Side-chain swaps in a minibinder against an AraC-family regulator

The target, from a Spirosomataceae AraC-family transcriptional regulator: MTAKPNNHLLMTLRIKNMVCDRCLRSVQRVLEALGLTVETIELGRVEVRTWPETISRETVQQALEAEGFALIDDPKATLAEQLKVLLINEVHHAHERPAHQNVSDFLSQKLGYDYTYLSQLFSTQTGQTIERFLISQRIERAKALLQEGELPIADIAFQLGYSSVPHFTNQFRKEVGKTPAQFRKEPTGRRTLDAV

The 91-residue starting binder: EEFYLPPPSEEEAGPFYYEGDRRVSESESLAYWRTLSDEELEVLLREFYDIYEILKEAAKRGSERARREAYDTLLVIRLLRRYMEERRRRQ

Predicted structure:
């Protein structure tokens, strides 16, 4: 076996609840304050190069928990968090998925498991379905897009992966109590009386 | 006066639609509409007609995306009107 360079010294940490850009900075700050050297950091995943021998895994876990995060050791919990990150990236960030590929095939190809297994695992680990989680994420992103500018509702629906504007309109109204057009006009406004 | 457009290909319909086909989308729409009052359905139908008119005008100016969305909106308008007529007959 040939001697390997510094790659043997990198440790990969899977971190629960690291699902936004602000979270990345928080996790990096926590780890570096303990003396770990962060080599790379992305949603749900950190590579560290230096781990001081005086710092236990439990100390790192406690520091992360104080900020609302946690280390993940369980394989099923790890896979569920990877699913969450993929779904969050799909909705909120630059898409890795080709436009012609449906979400279920993308998840299966990316993670190496049948979608039926991934769906069951996600429900067991998180208490909600992949579909339910996607809907909630899409609606939150839709609200932001409706408030941030004047992007046409059709473009918002397309950007968020809805098959059509009516489908988006129906789902948005079901989840929010207002159509997208109504929400854009009165974003912080009152829900209809029958929605209360 | 109905604006005719050829139906979009499956590739043009958008990426997420193919986890559940058009039949699933129509089924979900009907299930939701069943929860709405007649007055709420009229508001929603008016909203779809407004959307359709905007998309139709953009399609006339050459927007291929607007053309596809106008066609899909027309299909949903027809489904909703059929549902509303059937619901009235049962009263």
């Amino acid at each position: 076996m040939t001697a390997k360079p510094n790659n043997h010294l990198l440790m990969t940490l899977r971190i629960k609840n690291m699902v936004c850009d602000r979270c990345l900075r928080s996790v990096q700050r926590v780890l570096e304050a303990l003396g770990l050297t962060v080599e790379t950091i992305e949603l749900g995943r950190v590579e560290v190069r230096t781990w001081p021998e005086t710092i236990s895994r439990e100390t790192v876990q406690q520091a992360l928990e104080a900020e609302g995060f946690a280390l993940i050791d369980d394989p099923k919990a790890t896979l569920a968090e990877q699913l969450k990150v993929l779904l969050i990236n799909e909705v909120h960030h630059a898409h890795e998925r080709p436009a012609h590929q449906n979400v279920s095939d993308f998840l299966s190809q990316k993670l190496g498991y049948d979608y039926t297994y991934l769906s069951q695992l996600f429900s067991t680990q998180t208490g909600q379905t992949i579909e339910r989680f996607l809907i909630s994420q899409r609606i939150e992103r839709a609200k932001a897009l409706l408030q941030e500018g004047e992007l046409p509702i059709a473009d918002i629906a397309f950007q968020l992966g809805y098959s059509s504007v009516p489908h988006f309109t129906n789902q948005f109204r079901k989840e929010v109590g207002k159509t997208p057009a109504q929400f854009r006009k009165e974003p912080t406004g009152r829900r209809t009386l029958d929605a209360v | 006066e109905e604006f005719y457009l050829p139906p979009p290909s499956e590739e043009e319909a958008g990426p997420f639609y193919y986890e559940g086909d058009r039949r699933v989308s129509e089924s979900e729409s009907l299930a939701y509409w069943r929860t709405l009052s007649d007055e709420e359905l009229e508001v929603l139908l008016r909203e779809f007609y407004d959307i359709y008119e905007i998309l139709k005008e953009a399609a006339k100016r050459g927007s291929e995306r607007a053309r596809r969305e106008a066609y899909d909106t027309l299909l949903v308008i027809r489904l909703l009107r059929r549902y509303m007529e059937e619901r009235r007959r049962r009263q």

The binder's three helices meet a mostly helical site, where the target's nonpolar Val165 and Pro166 lie among polar and charged residues such as Asp155, Asn170, Arg173 and Thr179. All structures and outcomes here are computed, not measured. Each step alters the parent sequence, meaning the best design so far, and swaps carry forward only where stated.

1. E69K reverses a charge in binder helix 3, where Glu69 rests against target Val165 and hydrogen-bonds to its backbone. True or false: the variant and the parent sequence are expected to bind about equally? Prediction: false; the variant binds worse. It has no reliable placement on the target. Losing the backbone bond may be the cost, at least in these surroundings.

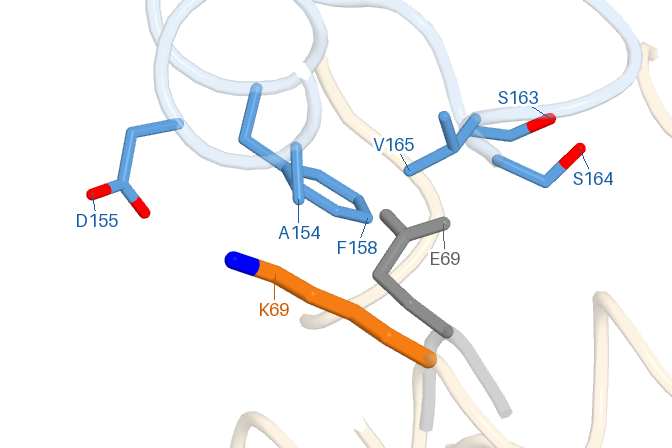
E69K near target Asp155, Phe158 and Val165, with the old side chain gray, the new one orange and target residues blue. The close-ups each come from a single predicted structure, whose polar contacts are dashed; the description keeps to bonds found in a majority of the models.

2. Y32F and W33F alter binder helix 1. Tyr32 lies against target Asn170, Arg173 and Lys174 and hydrogen-bonds to Arg173, while Trp33 bonds to Asn170. Should the pair go into affinity maturation? Prediction: no; it seems to undermine binding. The docking becomes uncertain. Phenylalanine is aromatic but lacks the hydroxyl and the indole NH, so one or both of those groups probably matter.

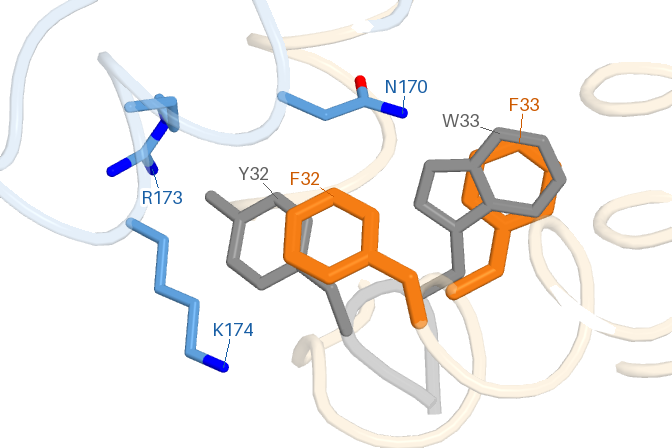
Y32F and W33F beside target Asn170, Arg173 and Lys174.

3. I54E replaces a binder helix 2 residue with no lasting target contact, and D72Q a helix 3 residue that grazes target Ser164 and Pro166. Would this variant be preferred over the parent sequence? Prediction: yes, it binds far better, and both swaps carry forward. The binder shifts: Gln72 settles against Ser164, Glu54 brushes target Pro152, and binder Glu47 gains a hydrogen bond to the backbone of target Ala181. The new seating may explain the gain, though neither swap is tested alone.

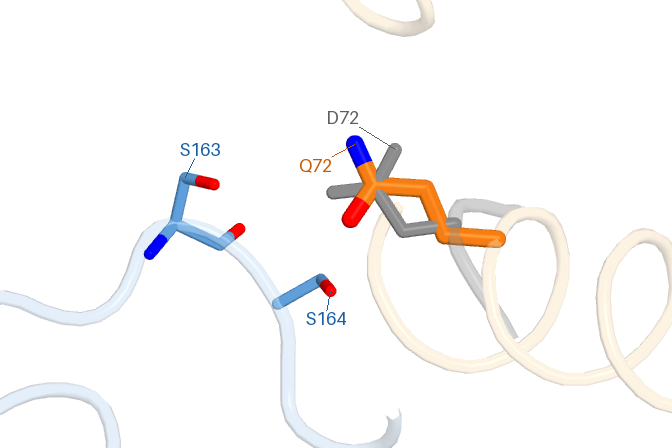
D72Q beside target Ser163 and Ser164.

4. Y17F changes a binder loop residue that skims target Ser163. L44K changes a helix 2 leucine in light contact with target Thr169, Asn170, Arg173 and Thr179. What happens to affinity? Prediction: it falls sharply. No dependable complex emerges. Lysine might be repelled by Arg173, but its effect cannot be separated from the loop swap.

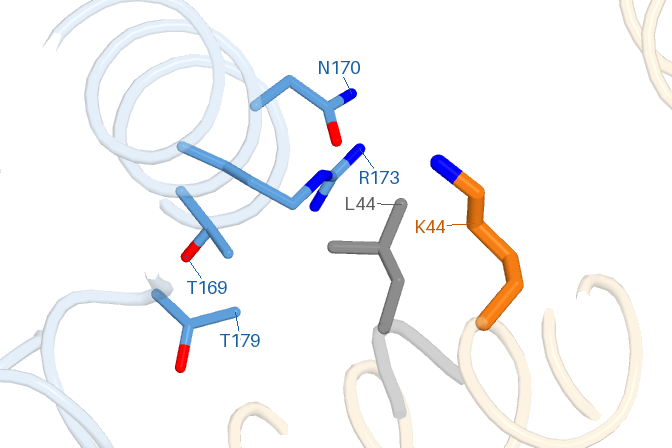
L44K among target Thr169, Asn170, Arg173 and Thr179.

5. L44N puts an amide at that same lightly touching position, and E69V replaces the binder glutamate bonded to target Val165's backbone. True or false: the variant and the parent sequence should bind about equally? Prediction: false; the variant binds far worse. Its position on the target is unresolved. Valine's side chain cannot hydrogen-bond and asparagine gives up leucine's nonpolar surface, so either could contribute.

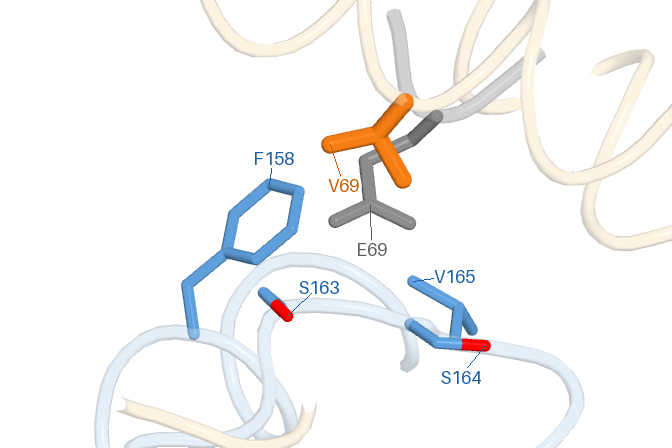
E69V near target Phe158, Ser163, Ser164 and Val165.

6. I51S and T73Y replace binder residues in helices 2 and 3 that sit against target Val165 and Pro166, respectively. Do they belong in affinity maturation? Prediction: no; they seem to undermine binding severely. No bound arrangement is convincing. Serine may leave a hollow over the nonpolar patch, while tyrosine may crowd it.

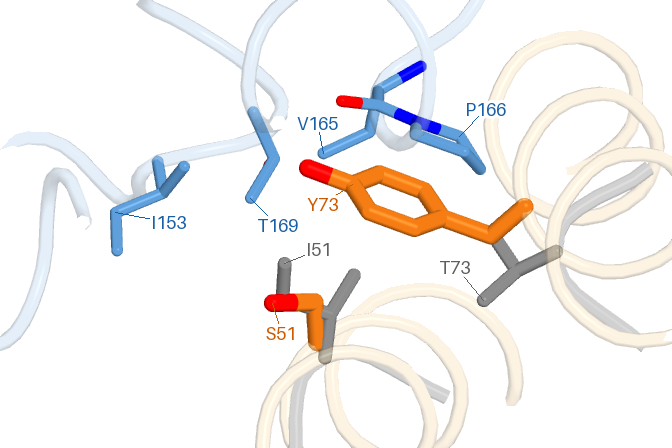
I51S and T73Y, laid onto the earlier design's pose, near target Val165 and Pro166.

7. L44D puts an acid where the binder's leucine grazes target Arg173 and its neighbours. E69W puts a large ring where glutamate bonds to target Val165. Is this variant preferable for engaging the target? Prediction: no, the parent sequence binds better. Asp44 forms a salt bridge with Arg173, and Trp69 spreads over target Ala157, Phe158 and Ser163 through Val165. However, binder Tyr32 and Trp33 lose hydrogen bonds to target Lys174 and Asn170, and binder Thr73 leaves Pro166. These losses apparently outweigh the local gains.

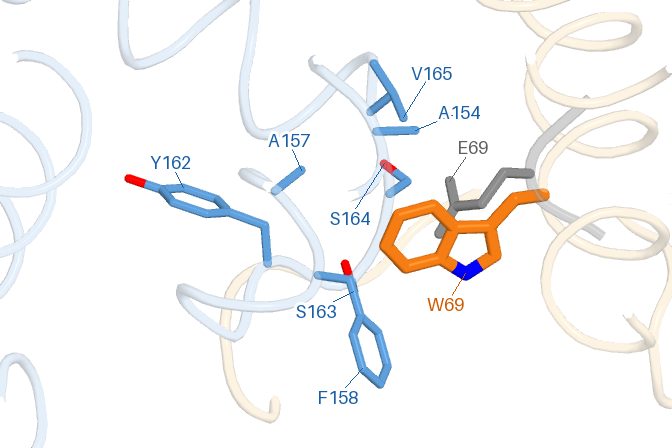
E69W near target Ala157, Phe158, Ser163 and Val165.

8. D21A and L36G trim binder loop residues: Asp21 leans on target Asn102, and Leu36 just reaches target Arg173. What happens to affinity? Prediction: it holds roughly steady, so the parent sequence stays. Ala21 loses the contact, while Gly36 still grazes Arg173. As the binder shifts, its Glu28 and Tyr32 gain hydrogen bonds to target His167 and Gln171, and Tyr32 loses its bond to Lys174. The changes plausibly cancel.

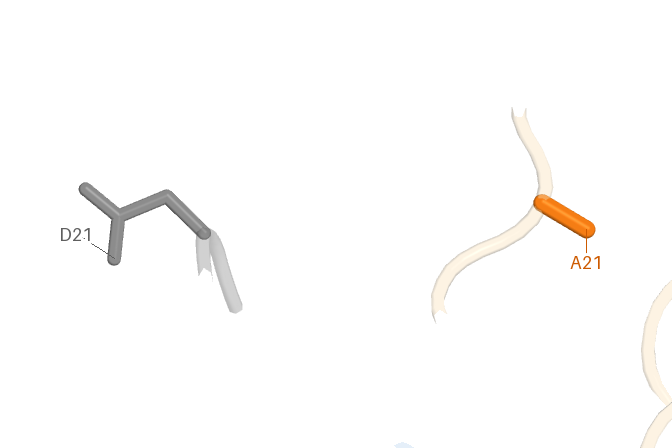
D21A, with the old binder laid onto the new pose and no target residue close enough to draw.

9. L44I and E54M alter binder helix 2, where Leu44 lightly meets the target around Arg173 and Glu54 brushes target Pro152. True or false: binding is expected to stay about equal? Prediction: false; the variant binds worse. The binder moves, with Ile44 against Arg173 and Met54 making no lasting contact. The contacts alone do not explain the decline.

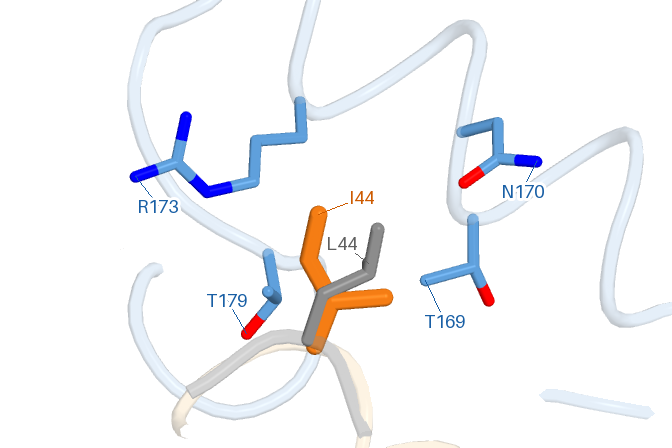
L44I among target Thr169, Asn170, Arg173 and Thr179.

10. L44N, at the binder leucine near target Arg173, now accompanies R65V in helix 3. Arg65 forms a salt bridge with target Asp155 and lies against Phe158. Should these swaps enter affinity maturation? Prediction: no; they seem to weaken binding greatly. The variant cannot be placed reliably. Valine lacks arginine's charge and reach, but L44N is also suspect, since both variants carrying it fare badly.

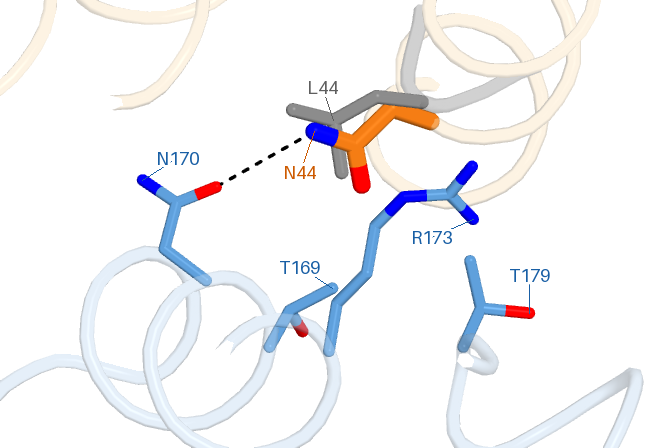
L44N near target Thr169, Asn170, Arg173 and Thr179.

11. E40Y and E47F make two acids in binder helix 2 aromatic. Glu40 forms a salt bridge with target Arg173, and Glu47 hydrogen-bonds to target Thr179 and the Ala181 backbone. Would the variant be preferred? Prediction: no, the parent sequence binds far better. No clear binding mode remains, probably because the rings cannot reproduce the carboxylates' polar interactions.

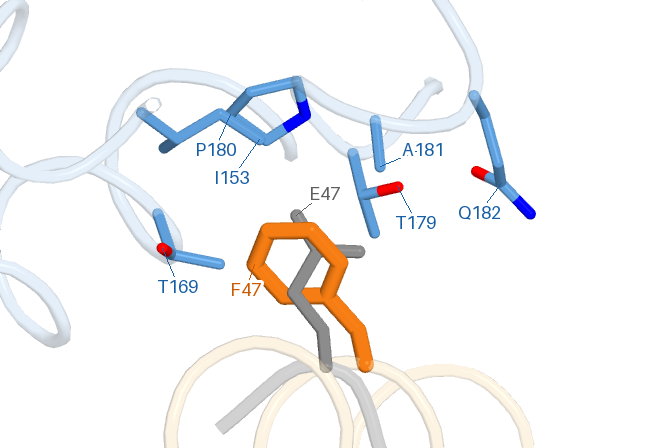
E47F near target Thr169, Thr179 and Ala181.

12. E40D shortens the binder acid paired with target Arg173, and E69K replaces the glutamate bonded to target Val165. What happens to affinity? Prediction: it rises, and both swaps carry forward. Asp40 keeps the salt bridge. Lys69 lies along target Phe158 and hydrogen-bonds to the Ser163 backbone. Binder Leu55 also reaches Phe158, although Arg65 loses its bridge to target Asp155. Since E69K alone does worse in step 1, its effect probably depends on Asp40 or on the swaps from step 3.

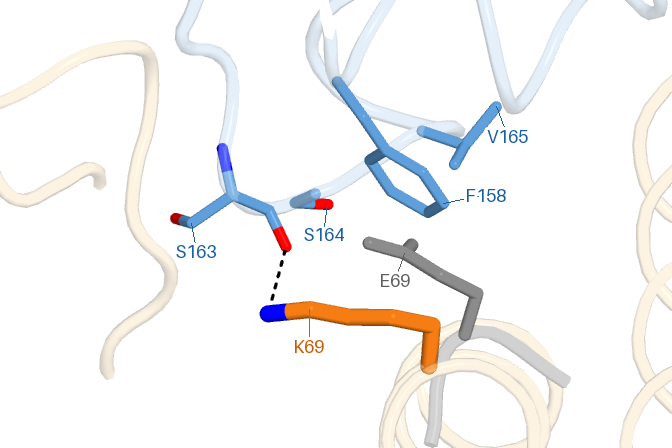
E69K beside target Phe158, Ser163, Ser164 and Val165.

13. Y17N replaces the binder loop tyrosine, now resting on target His167, and W33L replaces the tryptophan bonded to target Asn170. True or false: the variant should bind about as well as the parent sequence? Prediction: false; it binds far worse. Its placement is uncertain. Leucine cannot supply the indole's hydrogen bond, a possible cause shared with step 2, though neither step isolates position 33.

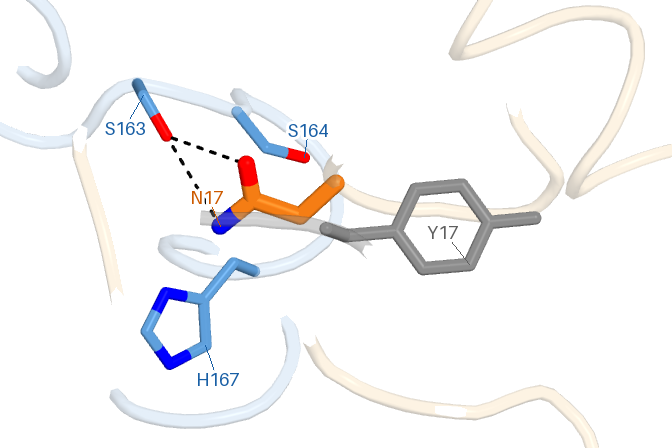
Y17N near target Ser163, Ser164 and His167.

14. Y17G removes the binder side chain resting on target His167 altogether. Should it go into affinity maturation? Prediction: yes; it seems to boost binding, and it carries forward. Gly17 only skims target Ser163 and Ser164, but the binder's Pro15 backbone now hydrogen-bonds to Ser164, and its Gln72 to the Ser163 backbone. Binder Leu36 also closes onto target Arg173. A smaller, more flexible residue may let the loop settle closer.

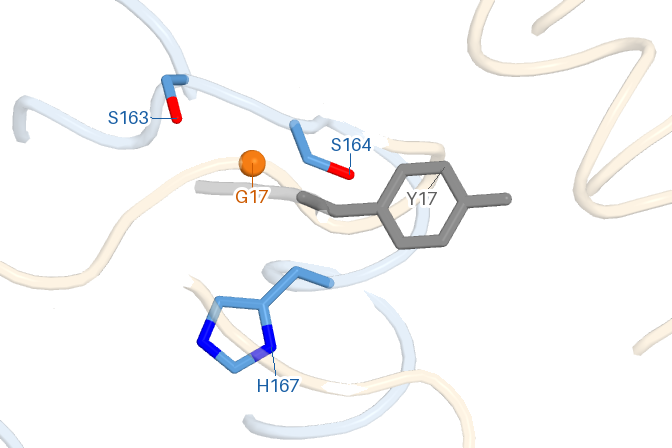
Y17G near target Ser163, Ser164 and His167.

15. Q72D restores the binder's starting aspartate where glutamine touches target Ser164 and bonds to Ser163. Would this variant be preferred? Prediction: no; neither binds appreciably better, so the parent sequence stays. Asp72 makes no lasting contact, and binder Phe16 leaves target His167. These contacts appear dispensable here, hinting that I54E matters in step 3, although the surrounding sequence has since changed.

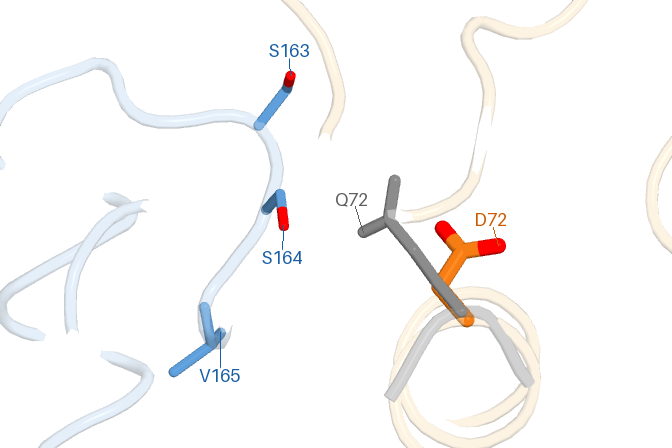
Q72D beside target Ser163, Ser164 and Val165.

The best design comes from step 14, carries Y17G, E40D, I54E, E69K and D72Q, and is predicted to bind far better than the start: EEFYLPPPSEEEAGPFGYEGDRRVSESESLAYWRTLSDEDLEVLLREFYDIYEELKEAAKRGSERARRKAYQTLLVIRLLRRYMEERRRRQ

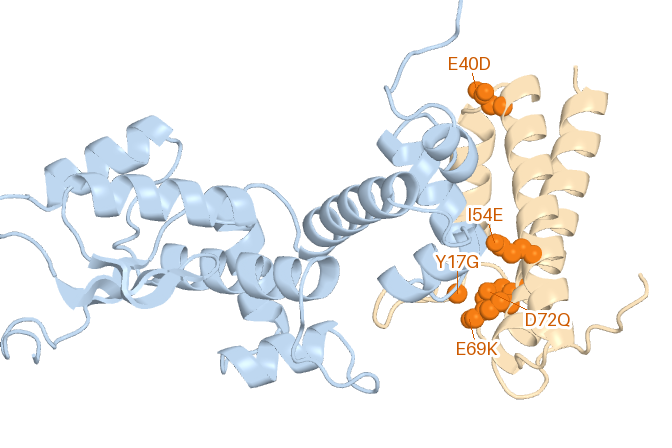
The final complex, with the target pale blue, the binder pale orange and side chains that differ from the start as orange spheres.

The predictions favor a binder that covers target Val165 and Pro166 with well-fitted, largely nonpolar side chains, here Phe48, Ile51, Thr73 and Val76. Around that patch they favor hydrogen-bonding aromatics at binder positions 32 and 33, an acid at 40 for target Arg173, and glutamate at 47 for target Thr179 and Ala181. They also prefer glycine to tyrosine at 17, more tentatively support glutamate at 54, and accept lysine at 69 only alongside other swaps.

They argue against replacing binder Leu44, shrinking 51 while enlarging 73, or making 40 and 47 aromatic, though all of this evidence comes from paired swaps. Extra contacts at one position appear to be of little use if they pull the binder away from target Pro166 and Asn170.